# Side-chain replacements in a minibinder against a DUF2384 protein

The binder covers a largely helical surface of a DUF2384 domain-containing protein from Bacteroidota. Aromatic and aliphatic side chains form the middle of this surface, bordered by charged residues, a lysine-rich loop and the end of the chain. All structures and effects on binding described here are model predictions, and none has been tested in an assay.

Target sequence: MLVREKQWLKLRQKLKDDFGKAPDVNAILFLIGIRELGKLKKKFTKEEKQDLMHIATCSILSVSGYYELKAVDQEGWPHWVAKKPLPVMDLIEQEDFLKDHIIRYFEEMELL

Starting binder, 78 residues: MSKEERKRLFIILLFLMLLVMEINEAGPNVSEETLERAYRIYKRLERAGAKNPDLVEQAKKILMENPKFKRYYERMEQ

Modelled complex:
């Protein structure tokens, strides 16, 4: 937990140093979602942003086996199936859980 | 390509997408600093032969729809 929080702060500081600002958890999930979809648009609707964050969440949590990719539809949208229940977590625990899996997602992508 | 370079390029791609959205929102009010950052980041990804070439090209297409970015890009490419 503390090691992962240190890794998260280090990541955000590097992004701030290199690019002048660091996105929060939701912004990072949104960007991961765009990458998973493979389609960038000038403007996403509120519904599309929520969908992108959902597929990103599924993708990062799949590293721990919570979700499995079922299919990719003709528009490129991945469809995930829940494989095991998520832990019961309060809002602080949920955010830490997501940060941890974002870090693990980056580690898995960099190893490939 | 090293693990460190792959990690850097992935993060740089995320930033390109952020700058695309910032420029799109700013429209005619986009700062020259933001134009320069977007160009520089795009060229780093282009030069590196980014793993997601479709997204990099899509980002360029959206950026070029902004007249200020288009003018900046064309000037820098000469």
């Amino acid at each position: 937990m503390l090691v992962r929080e240190k890794q998260w702060l280090k990541l955000r500081q590097k992004l701030k140093d290199d690019f002048g600002k660091a996105p929060d958890v939701n912004a990072i999930l949104f960007l991961i979602g765009i990458r998973e979809l493979g389609k960038l648009k000038k403007k996403f609707t509120k519904e599309e942003k929520q969908d992108l964050m959902h597929i990103a969440t599924c993708s990062i949590l799949s590293v721990s086996g919570y979700y499995e990719l079922k299919a990719v539809d003709q528009e490129g949208w991945p469809h995930w199936v829940a494989k095991k229940p998520l832990p019961v977590m309060d809002l602080i625990e949920q955010e830490d859980f997501l940060k941890d899996h974002i870090i693990r997602y980056f580690e898995e992508m960099e190893l490939l | 390509m090293s693990k460190e370079e792959r990690k850097r390029l992935f993060i740089i791609l995320l930033f390109l997408m952020l700058l695309v959205m910032e420029i799109n929102e700013a429209g005619p009010n986009v700062s020259e600093e933001t134009l320069e950052r977007a160009y520089r980041i795009y060229k780093r990804l282009e030069r590196a032969g980014a793993k997601n070439p479709d997204l990099v090209e899509q980002a360029k297409k959206i950026l070029m729809e902004n007249p200020k970015f288009k003018r900046y890009y064309e000037r820098m490419e000469q």

In the starting complex, binder helix 1 lays F10, L14, M17 and M21 across a patch that includes target F30, L31, I34, Y105 and F106. Binder helix 3 follows the target loop from G38 to K42. Each step is ranked against the template, meaning the best design so far.

## 1. N24→A

With N24→A in helix 1, the binder is predicted to bind much more tightly, and this variant becomes the template. The asparagine rests against target K42 and hydrogen-bonds to its backbone, while alanine keeps the contact without the bond. Elsewhere, binder M21 gains contact with target F44, binder E65 settles against target K42, and binder F15 takes over from L18 at target P23. The smaller side chain may let the helix sit better against the loop, outweighing the lost bond.

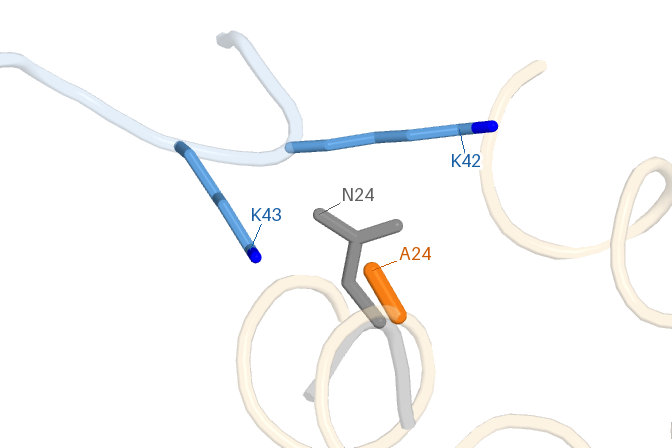
N24→A, with the old side chain in gray, the new one in orange, and target K42 and K43 in blue. The close-ups each come from a single predicted structure, whose polar contacts are dashed; the text counts only contacts that most of the models share.

## 2. L19→A

The helix 1 replacement L19→A is computed to be unfavorable, so the template keeps leucine. Neither residue holds a lasting contact with the target. Binder I11 gains contact with target F19, but binder R37 comes near the similarly charged target K21. The cost is probably indirect, perhaps arising from that repulsion or from poorer packing within the binder.

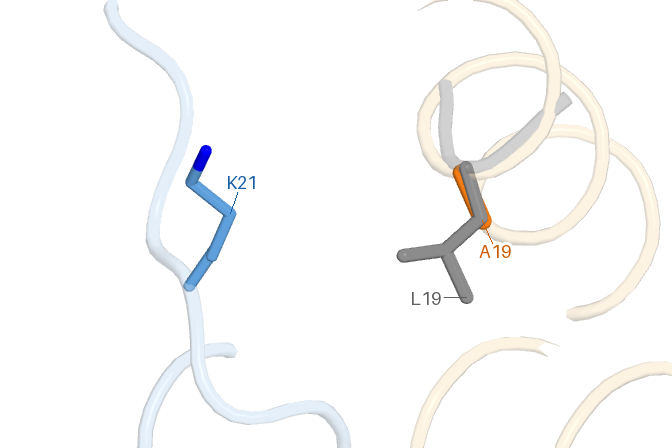
L19→A, shown with target K21.

## 3. F15→A

F15→A makes the design more likely to bind, by the model, and is carried forward. The phenylalanine in helix 1 touches target L15, F19, K21 and P23, whereas alanine lies against only D18 and F19. Binder I11 now reaches target L11 and K14, and binder K3 bonds to the backbone of target E107. Losses include the salt bridge from binder E22 to target K21. A plausible reading is that the ring, despite its many neighbors, keeps the helix from its best seating.

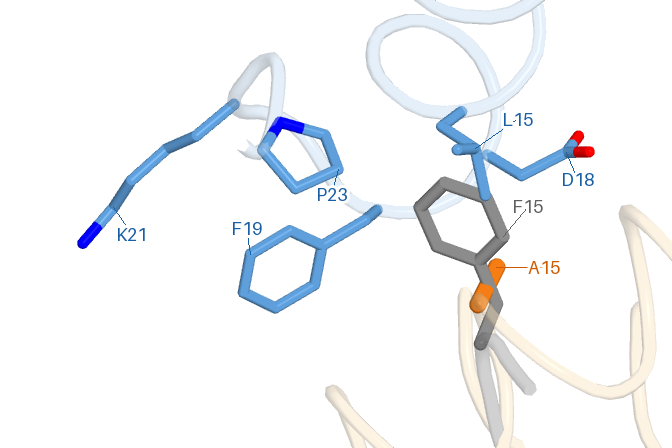
F15→A among target L15, D18, F19, K21 and P23.

## 4. F10→E and A24→E

Together, F10→E and A24→E give a design predicted to bind much more weakly, and neither is kept. Binder F10 lies against target R35, Y105, F106 and L111. Glutamate forms a salt bridge with R35 and still touches L111, but leaves both aromatic rings. Binder E24 meets target K42, as alanine does. Placing a charge in a largely nonpolar site is a likely penalty at position 10, although the added size and charge at position 24 may also contribute.

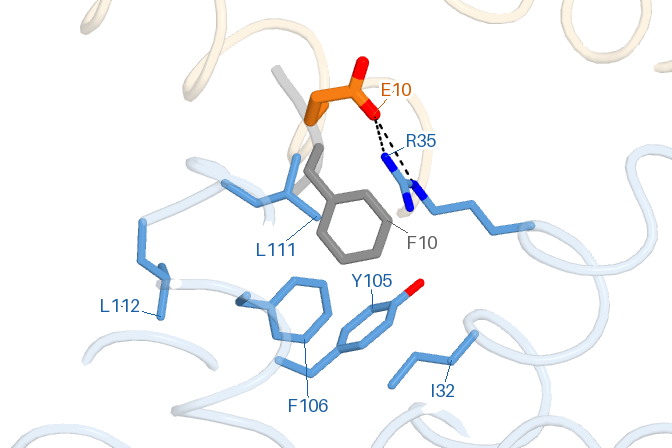
F10→E, surrounded by target R35, Y105, F106 and L111.

## 5. I12→G and L18→S

The pair I12→G and L18→S, both in helix 1, is computed to be favorable and enters the template. Binder I12 only grazes target D18, whereas G12 hydrogen-bonds to it through the backbone. Binder S18 retains the leucine's contacts with target F19 and L31 but gives up P23. Binder E4 also gains a salt bridge with target K14, though binder K7 approaches that same positive charge. Less bulk may allow a closer fit, offsetting glycine's usual cost in a helix, but neither replacement can be credited alone.

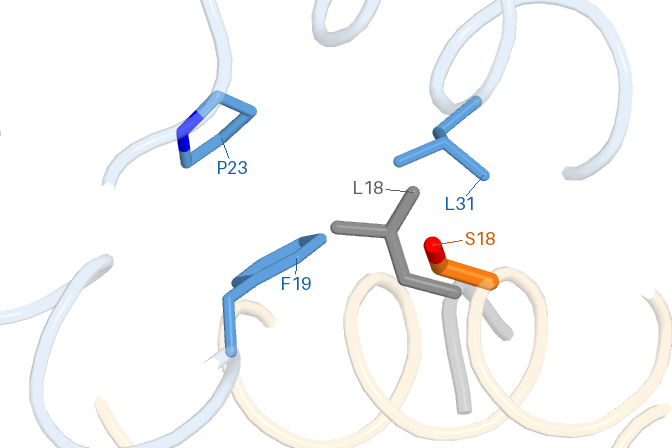
L18→S beside target F19, P23 and L31.

## 6. A15→V

By the model, A15→V leaves the design less likely to bind, and alanine stays. Valine touches the same target residues, D18 and F19. However, binder G12 loses its backbone bond to D18, and binder R37 loses its contacts with target D17 and F19. The branched side chain appears to crowd a closely fitted region at its neighbors' expense.

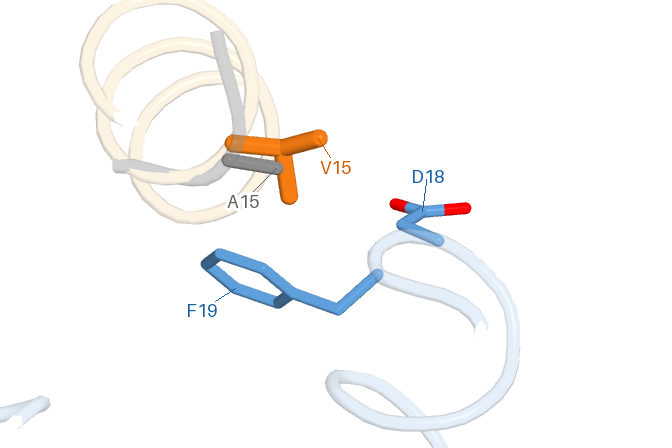
A15→V against target D18 and F19.

## 7. E4→D and R37→V

Predicted binding is about the same with E4→D in helix 1 and R37→V in helix 2, so the template stands. The shorter aspartate loses the salt bridge to target K14. Valine merely brushes target D18, where arginine bonds to the backbone of D17 and D18 and leans on F19. Binder L13 gains contact with target L112. The lost polar interactions seem to add little overall, possibly because water competes for them.

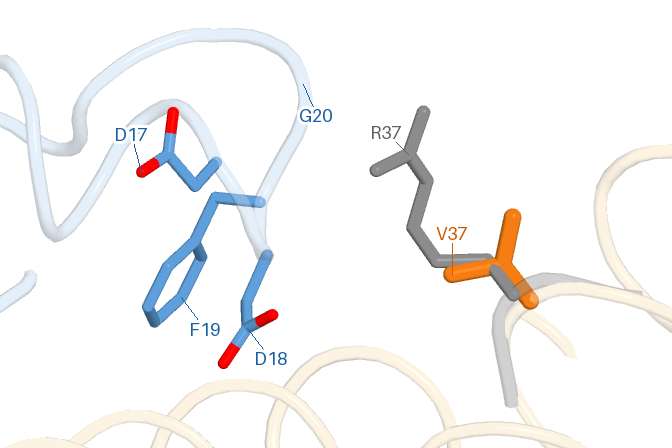
R37→V near target D17, D18, F19 and G20.

## 8. K7→Q

K7→Q in helix 1 is computed to be neutral and is not adopted. The lysine touches target F106 and forms a salt bridge with E107, but sits near the positive target K14. Glutamine trades all of this for a hydrogen bond to K14, and binder E4 loses its salt bridge there. Relief from repulsion may roughly cancel the lost attractions.

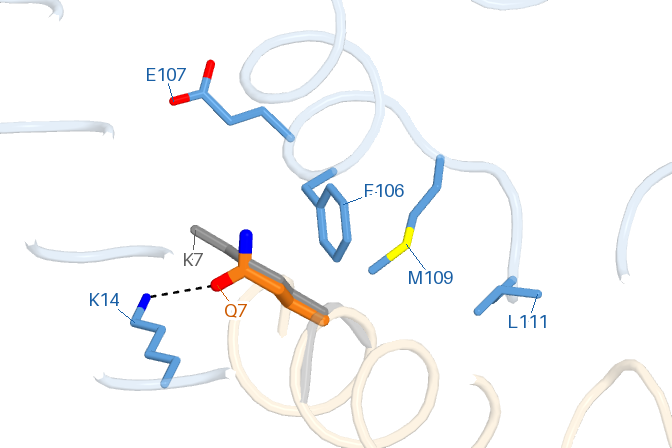
K7→Q with target K14, F106 and E107.

## 9. R6→K

The R6→K variant is about as likely to bind as the template, by the model, and is set aside. Arginine at this helix 1 position skims target L111 and L112, while lysine rests more steadily on L112. The positive charge is conserved, and the adjustment at the end of the target chain appears unimportant.

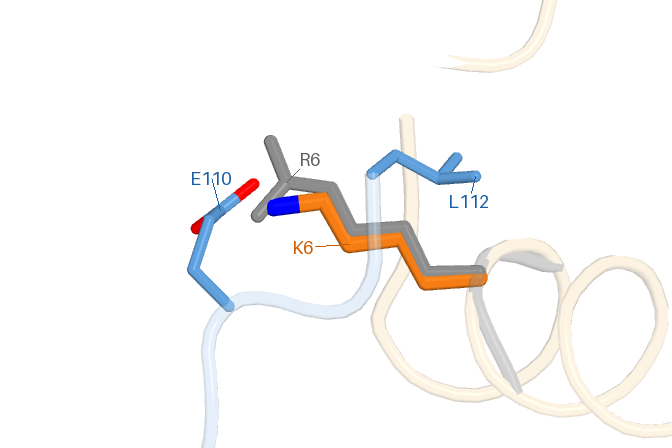
R6→K near target E110 and L112.

## 10. I11→M

I11→M produces no clear change in predicted binding, and isoleucine remains. Both side chains extend from helix 1 to target K14, L15 and F106. Methionine drops the contact with target D18, while binder K7 adds packing against target E107. The site seems to accept a flexible nonpolar chain in place of a branched one.

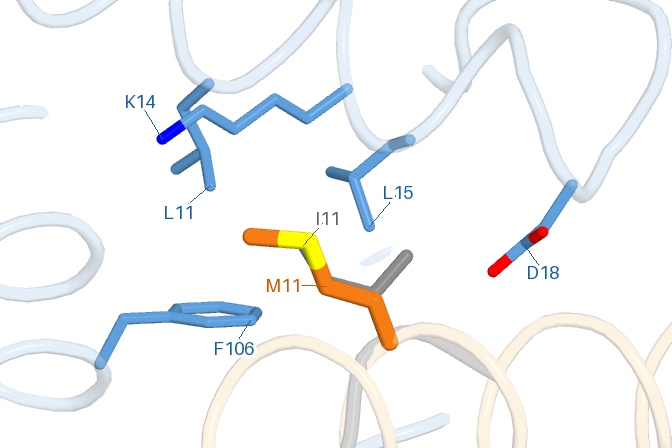
I11→M among target L11, K14, L15, D18 and F106.

## 11. I11→V and E65→Q

Combining I11→V with E65→Q is computed to be neither favorable nor unfavorable, and the template is unchanged. Valine preserves the isoleucine's contacts with target K14, L15, D18 and F106. In binder helix 3, glutamine stays against target K42 and substitutes a hydrogen bond for the salt bridge. Binder N52 also bonds to the backbone of target L111. Both replaced positions keep their partners, which probably accounts for the similar result.

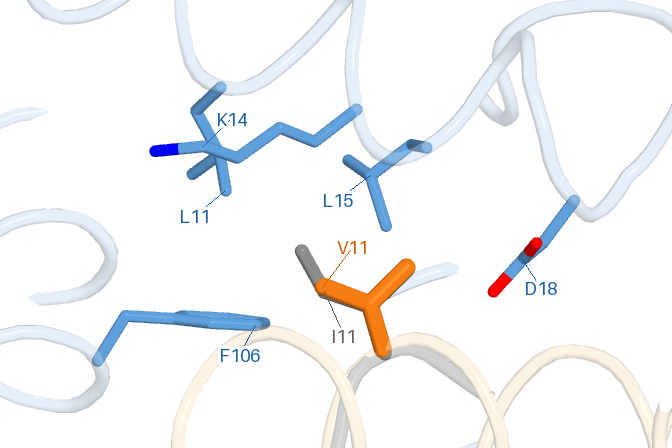
I11→V facing target L11, K14, L15, D18 and F106.

## 12. L9→Y

With L9→Y, the design is predicted to bind about as tightly as the template, which is retained. Neither side chain at this helix 1 position engages the target consistently, so the larger ring may simply have room. A salt bridge appears between binder R8 and target D18 without evident benefit.

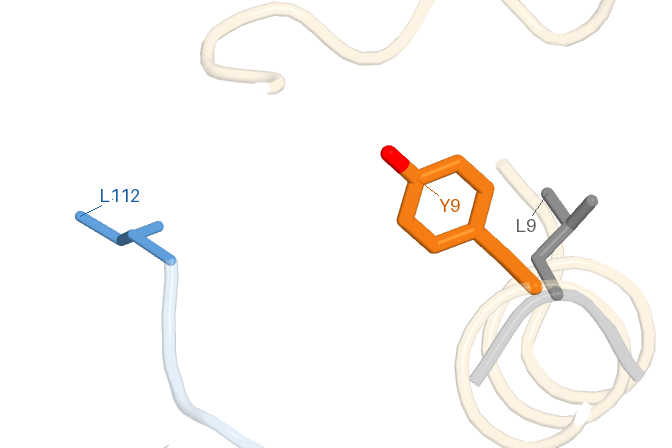
L9→Y, shown with target L112.

## 13. R37→K

R37→K leaves the modelled likelihood of binding essentially unchanged and is not carried forward. Arginine bonds to the backbone of target D17 and D18, whereas lysine bonds to that of target F19. Either positive side chain can donate hydrogen bonds to carbonyls near the end of a helix, which may explain why both suit this spot.

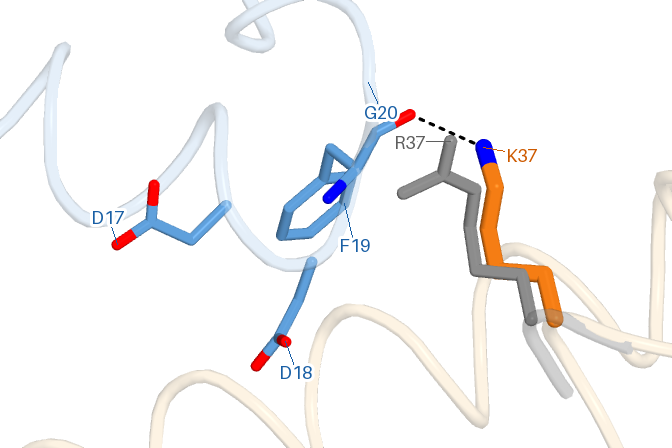
R37→K alongside target D17, D18, F19 and G20.

## 14. M21→Q

The computed effect of M21→Q in helix 1 is negligible, and the template keeps methionine. Methionine contacts target F30, I34 and F44, while glutamine holds the two rings and loses I34. Its similar length may preserve enough packing to make the polar tip tolerable.

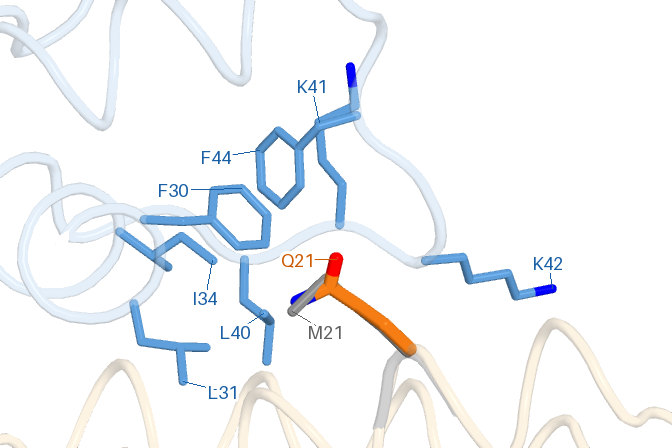
M21→Q near target F30, I34 and F44.

## 15. F10→M and K51→V

A design with F10→M and K51→V is predicted to bind about as tightly as the template and does not displace it. Methionine keeps target R35 and F106, leaves Y105 and L111, and reaches M109. In the binder loop, position 51 shifts from target L112 to L111. Binder L13 and N52 both gain contact with target R35. These rearrangements may make up for the missing ring, although the two replacements cannot be judged separately.

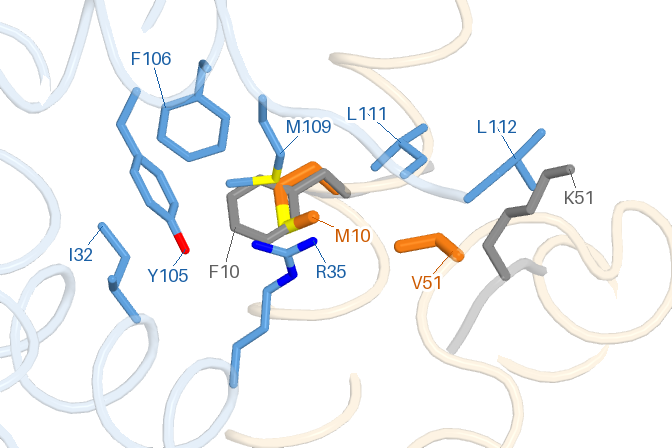
F10→M and K51→V with target R35, Y105, F106, M109, L111 and L112.

## 16. F10→I and R37→Q

F10→I paired with R37→Q is computed to be neutral, and neither is retained. Isoleucine touches target R35 and F106 but not Y105 or L111, and binder L13 and L14 close in on R35. Of the arginine's contacts, glutamine keeps only a bond to the backbone of target D18. Taken with steps 4 and 15, this suggests that nonpolar character matters more than a ring at position 10, though each comparison includes a second replacement.

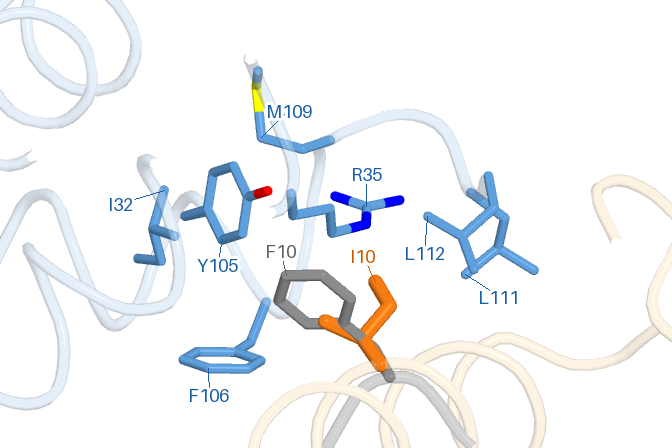
F10→I beside target R35, Y105, F106 and L111.

## 17. Q58→Y

By the model, Q58→Y in helix 3 makes binding about equally likely, so glutamine stays. Glutamine hydrogen-bonds to the backbone of target G38 and L40, whereas tyrosine lies against K39 and L40. Packing along this loop apparently compensates for the lost bonds.

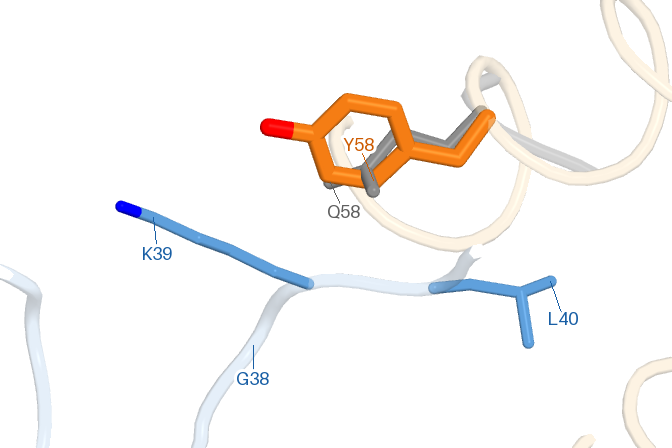
Q58→Y at target G38, K39 and L40.

## 18. A15→I

A15→I is computed to be strongly unfavorable, and the template keeps alanine. Isoleucine still touches target D18 and F19. Farther along helix 1, binder E4 loses its salt bridge to target K14, and binder K7 moves away from target K14 and F106. A new hydrogen bond from binder N52 to target R35 does not make up the difference. As with valine and phenylalanine, bulk at position 15 probably disturbs the seating of the helix.

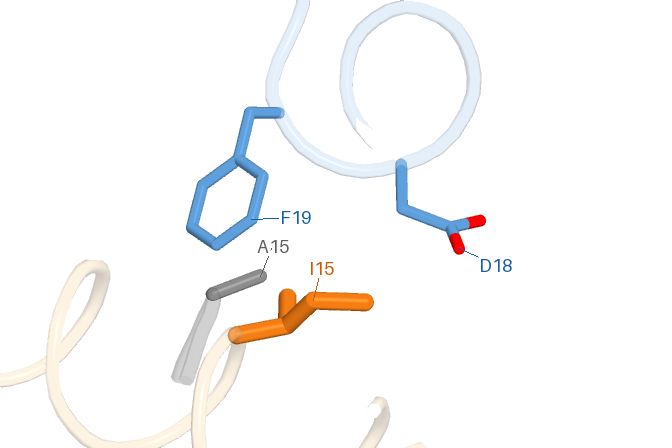
A15→I against target D18 and F19.

## The highest-ranked design

The best design is the template formed in step 5, which carries I12→G, F15→A, L18→S and N24→A. It is predicted to bind much more tightly than the starting binder, and its interface is modelled with confidence.

Final sequence: MSKEERKRLFIGLLALMSLVMEIAEAGPNVSEETLERAYRIYKRLERAGAKNPDLVEQAKKILMENPKFKRYYERMEQ

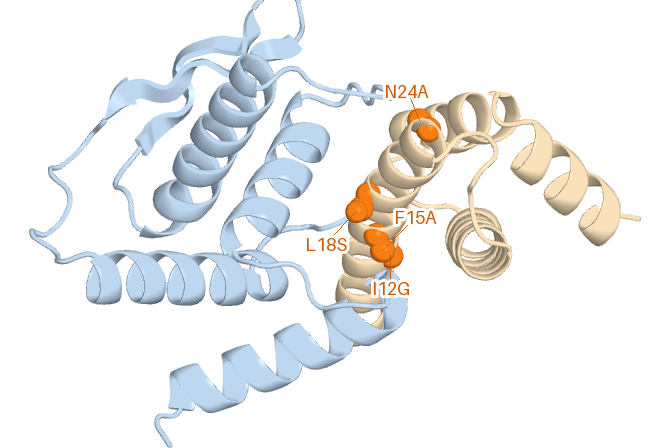
The whole final complex, with the target in pale blue, the binder in pale orange, and side chains that differ from the start as orange spheres.

## What the target wants from a binder

The predictions favor a helix that combines a nonpolar ridge with small residues where the fit appears close. Binder F10, I11, L14, M17, V20 and M21 form the ridge, covering target L15, F19, F30, L31, I34, L40, F44 and F106. Position 11 accepts methionine and position 21 glutamine. Within paired replacements, position 11 also accepts valine, and position 10 methionine or isoleucine. Positions 14, 17 and 20 are not varied, so their importance is inferred from contacts alone, as is that of binder L55 and I62 on the target loop.

Around the ridge, binder positions 4, 7, 37, 58 and 65 supply polar contacts that can be exchanged with little predicted effect. The gains all come with smaller side chains: alanine at 15 facing target D18 and F19, alanine at 24 facing target K42, and glycine at 12 together with serine at 18. The predictions argue against bulky or branched residues at binder position 15, asparagine at 24, glutamates at 10 and 24 together, and trimming binder L19 to alanine.